Student: How does a binder grip a site that mixes small residues and exposed backbone with greasy side chains and scattered charges? That is the problem a nanobody faces on this DUF2190 family protein from unclassified Candidatus Hydrogenedentes.

The target, possibly one domain of the protein, is: MAFGAMGGPISGLIITCKTPDTGTVALEAGDAVKLTGDYEISNAFAEGDRVFGEAMADCAENGAAVPVRVRGVCVFRYSGTAPAVDGVSGVTPSTEAGRVLVADTSAARGLAVKVNPEAGTVEVLL

The starting nanobody is: EVQLVESGGGLVQAGGSLRLSCVASGISISTRDMAWYRQPPGNERDWVATILIDGTFYADSVKGRFTVSRDNAKNTLYLQMNSLEPEDTATYYCWDFRTKIWGQGTLVTVSS

In silico complex, binder last:
């Protein structure tokens, strides 16, 4: 009998999104992204943005297709000091591209379910 | 502790094929989203492919030539590389989305 780790994705919803037609694109797998238009996503957050999903591929090209996990357990890199799972907090964008903060504000999305301090990541059910 | 160990690299002529292996320990590969990356000499790592529990995705440069698969009984991820080109020369790495852990890499050299 093999032991598995707690949690992790069993399944999720992946949709094809696109990068913006203009500007700098520097997307990495595992980045949090926002929705900026019809299936358009970006990891460059501004105040008031919300997390839409997790990029499942790197991409540096404009107008290019990228798979994005929008439901299920995502694994995001967080900014700052390690947060804690409190049963109520989700994530909001960080000022660092593609990263998140654990928060319990109205702008937060999902529910944080595990923090991995050594990896600098939080697992979030969207 | 999670470890990923790549193997199967080597020298191959253009138009040839290789199959790379990534043997995992400390996790069950059957339940993991994983990816292959490659690092050409003197360049940054490039994404090659992602394998999810229920889907696979490929970089445009390898689509139709490379296939990712897994063998749950051997806890091993594979990358089948066909119709190899000199531009495919790189060190190939597997990567686990959850832990963000890399393997040590395996070198593939494609001669013209």
């Amino acid at each position: 009998m093999a032991f598995g780790a707690m949690g992790g994705p069993i399944s999720g919803l992946i949709i094809t999104c696109k990068t913006p037609d203009t500007g700098t694109v520097a997307l990495e797998a595992g980045d949090a992204v926002k929705l900026t238009g019809d299936y358009e996503i970006s990891n460059a957050f501004a105040e008031g943005d919300r997390v839409f999903g997790e990029a499942m591929a790197d991409c540096a090209e404009n107008g290019a297709a990228v798979p994005v996990r929008v439901r299920g357990v995502c694994v995001f890199r967080y900014s700052g000091t390690a947060p804690a799972v409190d049963g109520v907090s989700g994530v909001t964008p960080s000022t660092e591209a593609g990263r998140v903060l654990v928060a319990d504000t109205s702008a937060a999305r999902g529910l944080a379910v595990k923090v991995n301090p050594e990896a600098g990541t939080v697992e979030v059910l969207l | 502790e999670v470890q990923l160990v790549e193997s199967g690299g080597g020298l191959v002529q253009a138009g040839g094929s290789l199959r790379l292996s990534c043997v995992a320990s400390g996790i069950s590969i059957s339940t993991r989203d994983m990816a292959w990356y490659r690092q050409p000499p003197g360049n940054e790592r490039d994404w090659v492919a992602t394998i999810l529990i229920d889907g696979t995705f490929y970089a445009d440069s390898v689509k139709g030539r490379f296939t990712v698969s897994r063998d749950n009984a051997k806890n091993t991820l594979y990358l089948q590389m066909n119709s190899l080109e000199p531009e495919d020369t790189a060190t190939y790495y597997c990567w686990d989305f959850r832990t963000k852990i890399w393997g040590q890499g395996t070198l593939v050299t494609v001669s013209s």

Tutor: It needs to cover the nonpolar patches while giving buried polar groups a partner. Every structure here is a prediction, and every verdict on binding is computed from those structures, not measured. Numbering is sequential along each chain, with no antibody scheme. Substitutions are always in the binder, and each candidate is built on and compared with the incumbent, the best design so far.

Student: What happens with Thr50→Ala and Asp54→Tyr in CDR2, plus Phe97→Ile and Arg98→Tyr in CDR3?

Tutor: Predicted binding is weaker. In the starting design, Thr50 hydrogen-bonds to the backbone of target Met56, Phe97 rests against target Ala29 and Met56, and Arg98 forms a salt bridge with target Glu123. Asp54 only grazes the surface. The candidate has no reliable placement, and the blame cannot be divided.

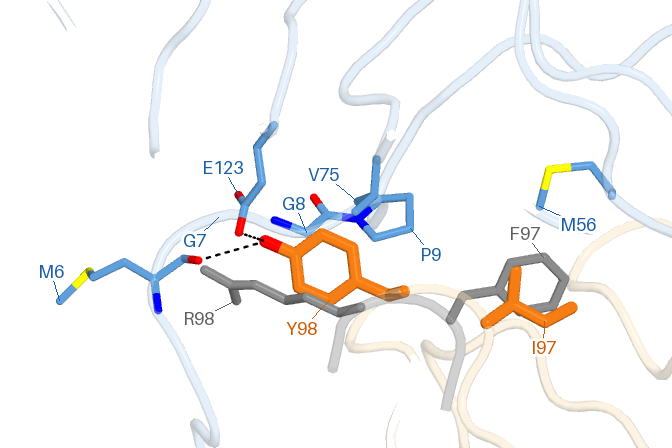
Arg98→Tyr and Phe97→Ile near target Gly8, Met56 and Glu123, with old side chains gray, new ones orange and target residues blue. The close-ups each come from a single predicted structure, whose polar contacts are dashed; a bond that most other predictions lack is treated as absent in the text.

Student: And Trp95→Phe alone, in CDR3?

Tutor: It ranks lower. Trp95 lies against target Ala29, and with phenylalanine the docking becomes uncertain. The larger indole may fill space that a single ring cannot.

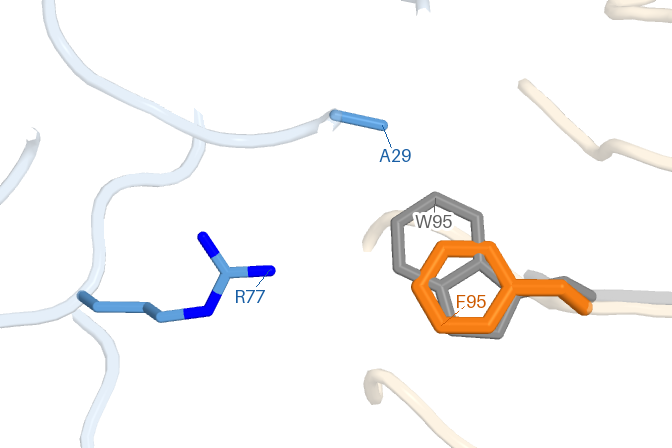
Trp95→Phe beside target Ala29 and Arg77.

Student: What about Asp33→Pro in CDR1, Leu52→Thr and Asp54→Pro in CDR2, and Thr99→Gln in CDR3?

Tutor: That candidate is predicted to bind worse. It gives up Asp33's salt bridge to target Arg69 and the leucine that touches target Ile14, while positions 54 and 99 have little contact to lose. Prolines could also distort the loops, but no dependable complex emerges to show it.

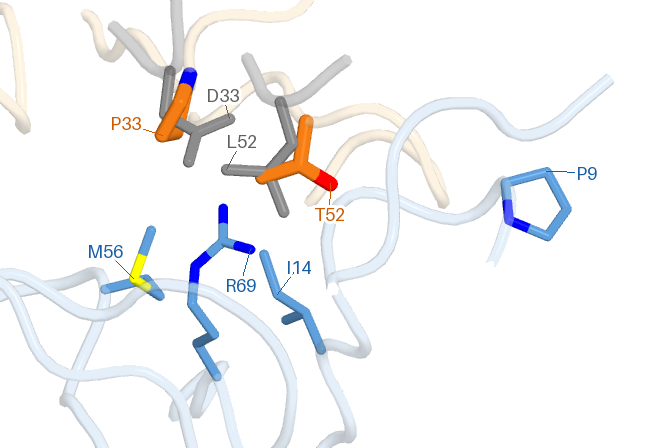
Asp33→Pro and Leu52→Thr near target Ile14, Met56 and Arg69.

Student: How do Thr31→Gln and Met34→Phe in CDR1 fare with Arg98→Leu and Lys100→Arg?

Tutor: They are predicted to boost binding greatly, and this becomes the incumbent. Leu98 keeps contact with target Gly8 and Glu123, giving up arginine's salt bridge and backbone hydrogen bonds but also its positive charge near target Lys114. Arg100 keeps lysine's hydrogen bond to the backbone of target Val75 and adds packing on target Ala119. Gln31 brushes target Pro9 and Ile10, and Phe34 makes no lasting contact. Relief of repulsion may help, though no substitution can be credited individually.

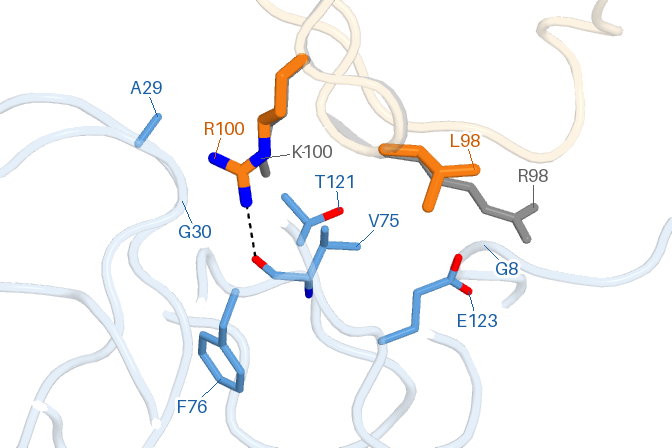
Arg98→Leu and Lys100→Arg near target Gly8, Val75, Thr121 and Glu123.

Student: Suppose we take Phe97→Asp with Leu98→Met?

Tutor: Predicted binding is much weaker, with no trustworthy binding geometry. Aspartate puts a charge where the ring covers nonpolar target Ala29 and Met56, which is probably costly. Replacing the leucine against target Gly8 and Glu123 may contribute too.

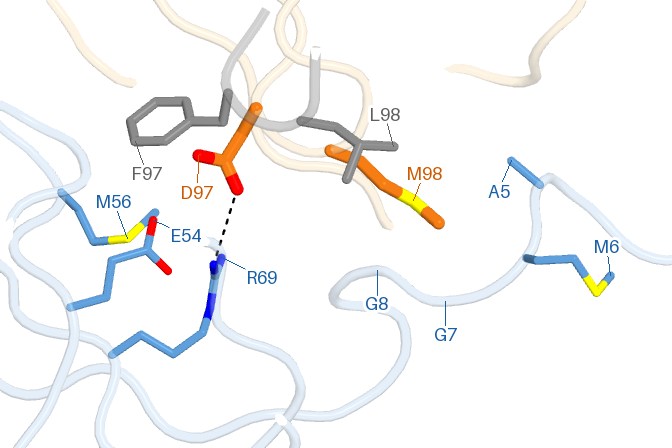
Leu98→Met and Phe97→Asp near target Gly8, Glu54 and Met56.

Student: What does Arg100→Phe do?

Tutor: It ranks far lower and fails to dock convincingly. Arginine packs against target Ala119 and Thr121 and hydrogen-bonds to the backbone of target Val75. A phenyl ring has no donor, so it may leave that backbone without a partner.

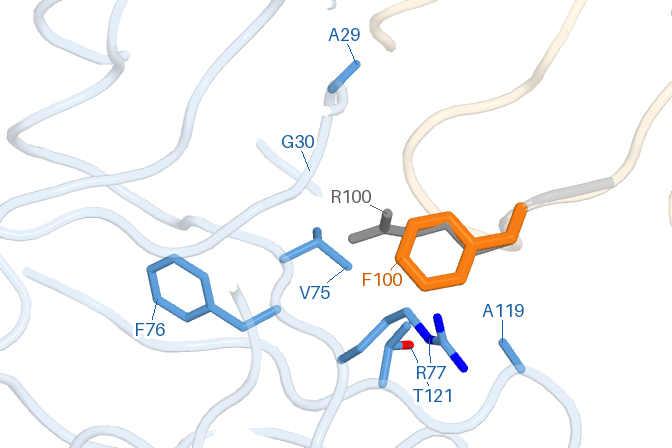
Arg100→Phe, overlaid on the earlier design's pose, near target Val75, Ala119 and Thr121.

Student: And Leu52→Met together with Leu98→Val?

Tutor: The pair is predicted to bind better and is carried forward. Met52 keeps the contact with target Ile14 and also reaches target Met56. Val98 loses leucine's packing, but its backbone hydrogen-bonds to target Thr121. Either broader nonpolar contact or a better-seated CDR3 could be responsible.

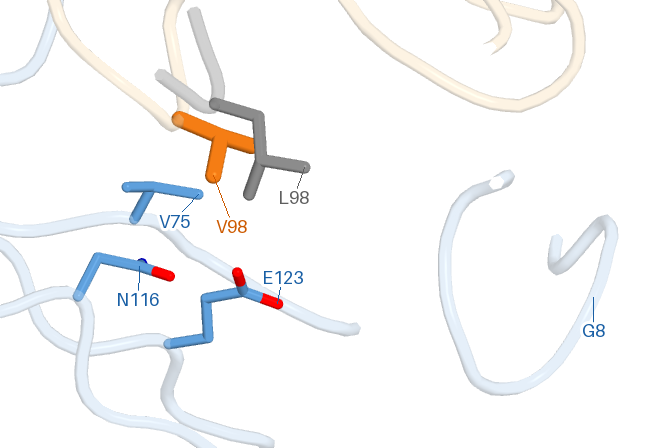
Leu98→Val among target Gly8, Val75, Asn116 and Glu123.

Student: What about Arg100→Tyr?

Tutor: Predicted binding is stronger, making this the incumbent. Tyr100 hydrogen-bonds to the backbone of target Gly30 as well as Val75, and packs against target Val75, Arg77 and Thr121. It also removes a positive charge near target Arg77, although Val98's backbone hydrogen bond disappears. Given how phenylalanine fares, the hydroxyl seems to be what makes this ring suitable.

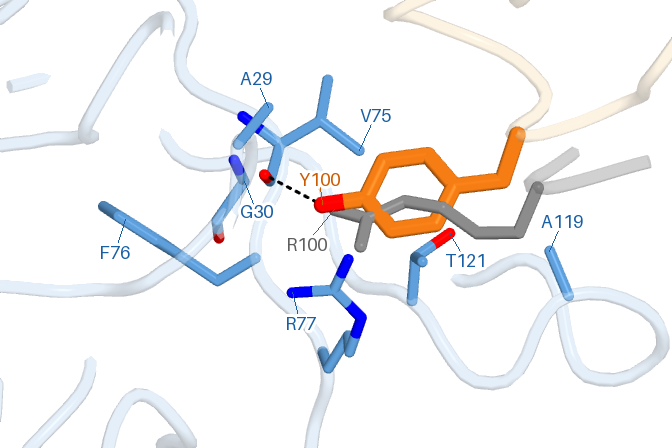
Arg100→Tyr among target Gly30, Val75, Arg77 and Thr121.

Student: How does Asp33→Gln with Thr99→Glu compare?

Tutor: It is predicted to diminish binding sharply, and its position on the target is unresolved. Asp33 touches target Met56 and pairs with target Arg69, a salt bridge that neutral glutamine cannot make. That is a plausible cause, but Glu99 also brings a new charge to where threonine skims target Asn116 and Ala119.

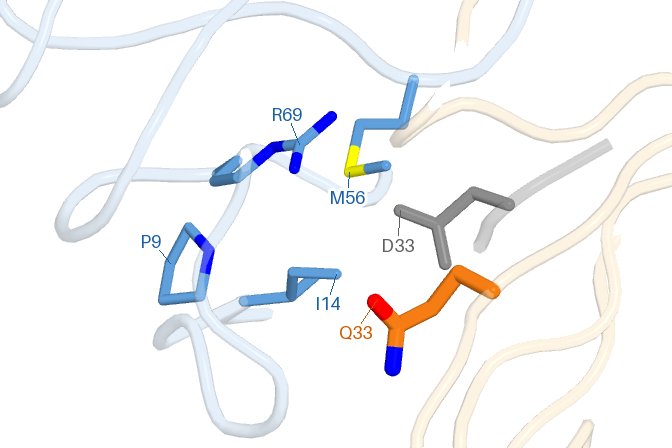
Asp33→Gln near target Met56 and Arg69.

Student: Take Ile27→Val and Ser28→Ile in CDR1, along with Ile53→Asn and Phe97→Leu.

Tutor: That set ranks much lower, without a credible complex. Ile27 and Ile53 touch the target only lightly, and Ser28 has no steady contact. Phe97 covers target Ala29 and Met56, so losing its broad ring is the natural suspect, though it is not isolated here.

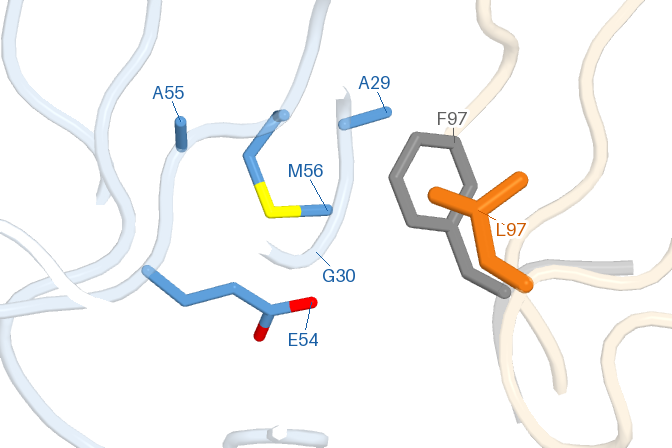
Phe97→Leu near target Ala29, Gly30 and Met56.

Student: And Asp33→Val with Phe97→Tyr?

Tutor: Predicted binding is far weaker, and the docking is unreliable. Valine cannot pair with target Arg69, while tyrosine adds a hydroxyl to the ring that sits against target Ala29 and Met56. The lost charge, the added polar bulk or both could be at fault.

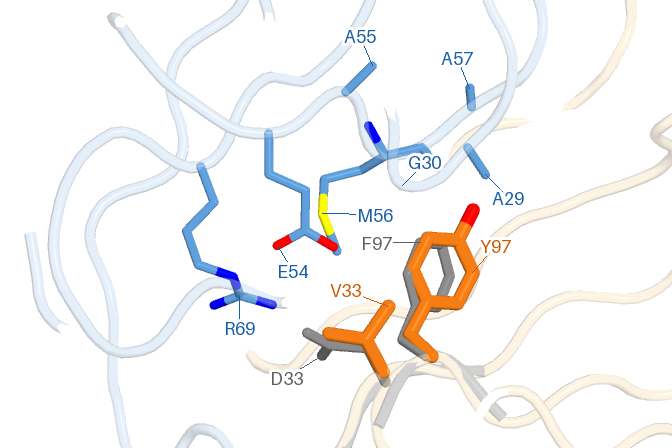
Phe97→Tyr and Asp33→Val, overlaid on the earlier design's pose, near target Ala29, Met56 and Arg69.

Student: What comes of Thr50→Ser?

Tutor: It is predicted to bind worse. Serine keeps the hydrogen bond to the backbone of target Met56, yet Tyr100 loses its bond to target Gly30 and its packing on target Val75. Threonine's methyl group may help set how the whole nanobody sits.

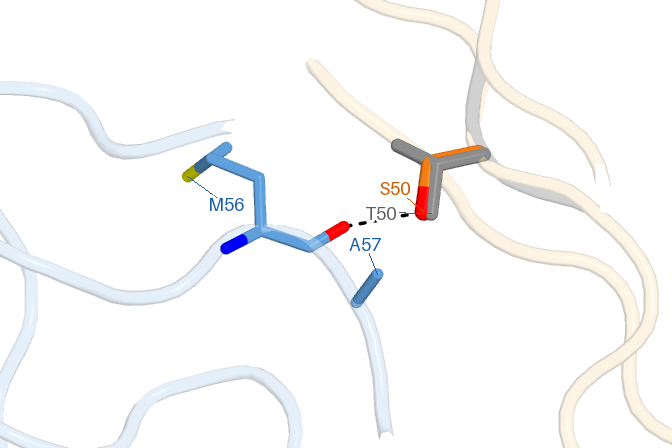
Thr50→Ser beside target Met56 and Ala57.

Student: And Ser28→His?

Tutor: Predicted binding is essentially unchanged, so the incumbent stays. Neither side chain holds a steady contact with the target. Tyr100's bond to target Gly30 drops out here too, so that loss alone probably does not explain the Thr50→Ser result.

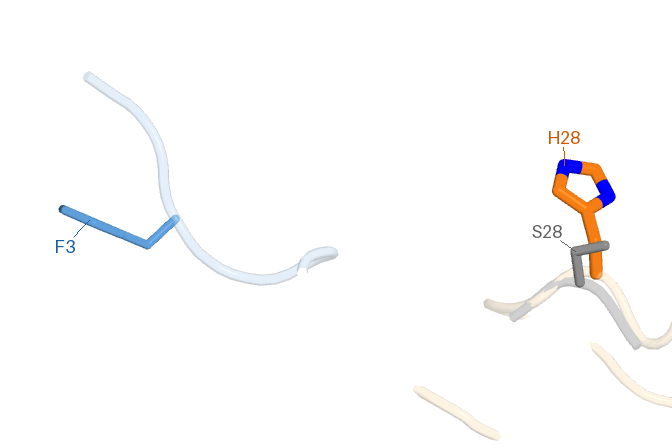
Ser28→His with target Phe3.

Student: What about Thr50→Asn with Tyr100→Trp?

Tutor: This ranks far lower and finds no convincing fit. Both replaced residues hydrogen-bond to target backbone, Thr50 at Met56 and Tyr100 at Gly30 and Val75. Asparagine and tryptophan can donate hydrogen bonds, but their shapes may put the donors in unsuitable places. Their effects cannot be separated.

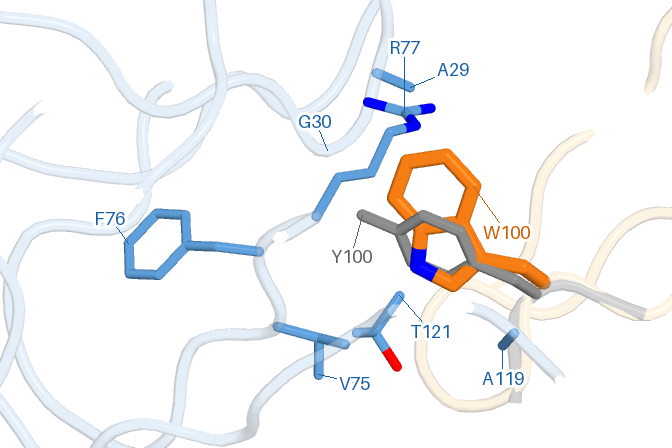
Tyr100→Trp, overlaid on the earlier design's pose, near target Gly30, Val75 and Arg77.

Student: How does Ser28→Asn do?

Tutor: It ranks about level, and the incumbent is kept. Asparagine just brushes target Gly4, where serine has no steady partner. Together with histidine, this suggests a peripheral position that tolerates polar side chains.

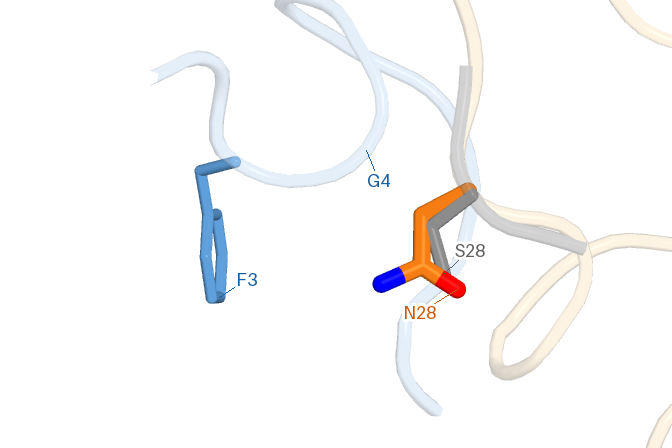
Ser28→Asn near target Phe3 and Gly4.

Student: And Gln31→Lys?

Tutor: It is predicted to diminish binding greatly. In the incumbent, Gln31 packs against target Ile10, whereas the lysine variant has no dependable placement. A charge may be unwelcome beside that nonpolar side chain, but this modest contact does not explain so large an effect.

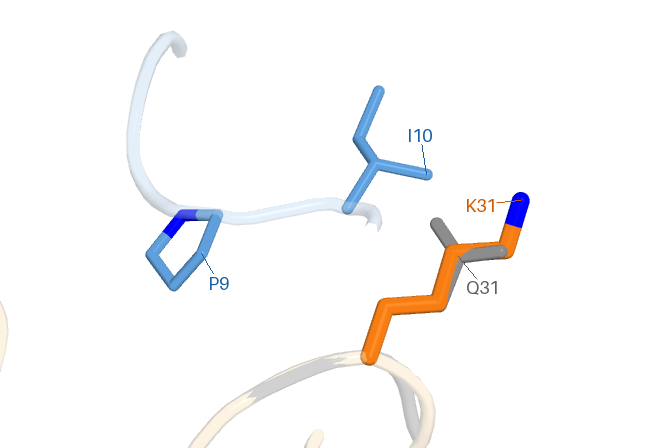
Gln31→Lys, overlaid on the earlier design's pose, beside target Pro9 and Ile10.

Student: What happens with Met52→Ala and Tyr100→Arg?

Tutor: Predicted binding is stronger, and the candidate becomes the incumbent. Ala52 only grazes target Ile14 and Met56, where methionine packed. Nearby, binder Asp54 now settles against target Gly12 and Ile14 and forms a salt bridge with target Arg69. Binder Asp60 also no longer lies close to the like-charged target Glu61. Arg100 keeps the bond to target Val75 but loses the one to target Gly30 and brings positive charge back near target Arg77. Since tyrosine outranks arginine in the earlier single substitution, I infer that the smaller residue at 52 helps by letting CDR2 move in, though it is never tested alone.

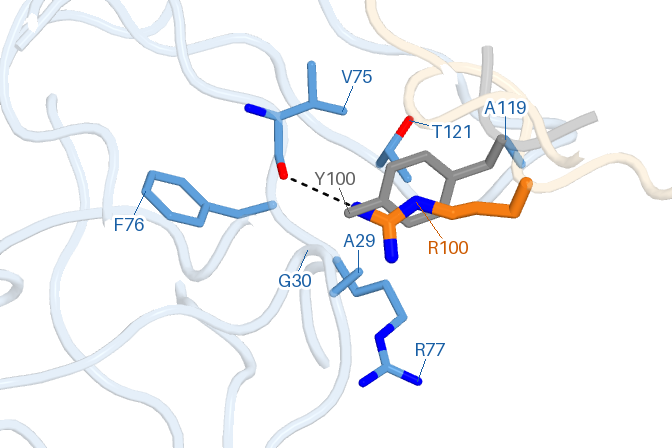
Tyr100→Arg near target Gly30, Val75, Arg77 and Thr121.

Student: Which design is best overall?

Tutor: This last one, which ranks far above the start and has a confidently predicted interface. It carries Thr31→Gln, Met34→Phe, Leu52→Ala, Arg98→Val and Lys100→Arg.

Its sequence is: EVQLVESGGGLVQAGGSLRLSCVASGISISQRDFAWYRQPPGNERDWVATIAIDGTFYADSVKGRFTVSRDNAKNTLYLQMNSLEPEDTATYYCWDFVTRIWGQGTLVTVSS

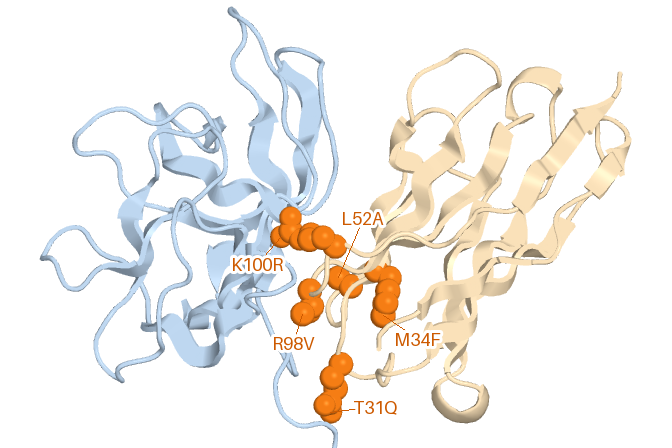
The whole final complex, with the target pale blue, the binder pale orange and side chains that differ from the start as orange spheres.

Student: So what does this target want from a binder?

Tutor: The predictions favor aromatic cover for its nonpolar patches: binder Trp95 and Phe97 over target Ala29, with Phe97 also on target Met56, and binder Phe57 on target Ile14 and Pro67. Framework Tyr37 and Trp47 meet target Asp58, although neither they nor Phe57 are varied. Target Arg69 is well served by the acidic binder residues Asp33 and Asp54, apparently helped by a small residue at 52.

For exposed target backbone, the predictions favor well-placed hydrogen-bond donors: threonine at binder position 50 for target Met56, and arginine or tyrosine at 100 for target Val75. The higher-ranking designs also have neutral glutamine at 31 and an aliphatic residue at 98, while 28 has some latitude.

The predictions argue against phenylalanine at 95 or 100, serine at 50 and lysine at 31. Replacing Asp33 or Phe97 also looks risky, though that evidence comes only from combined substitutions.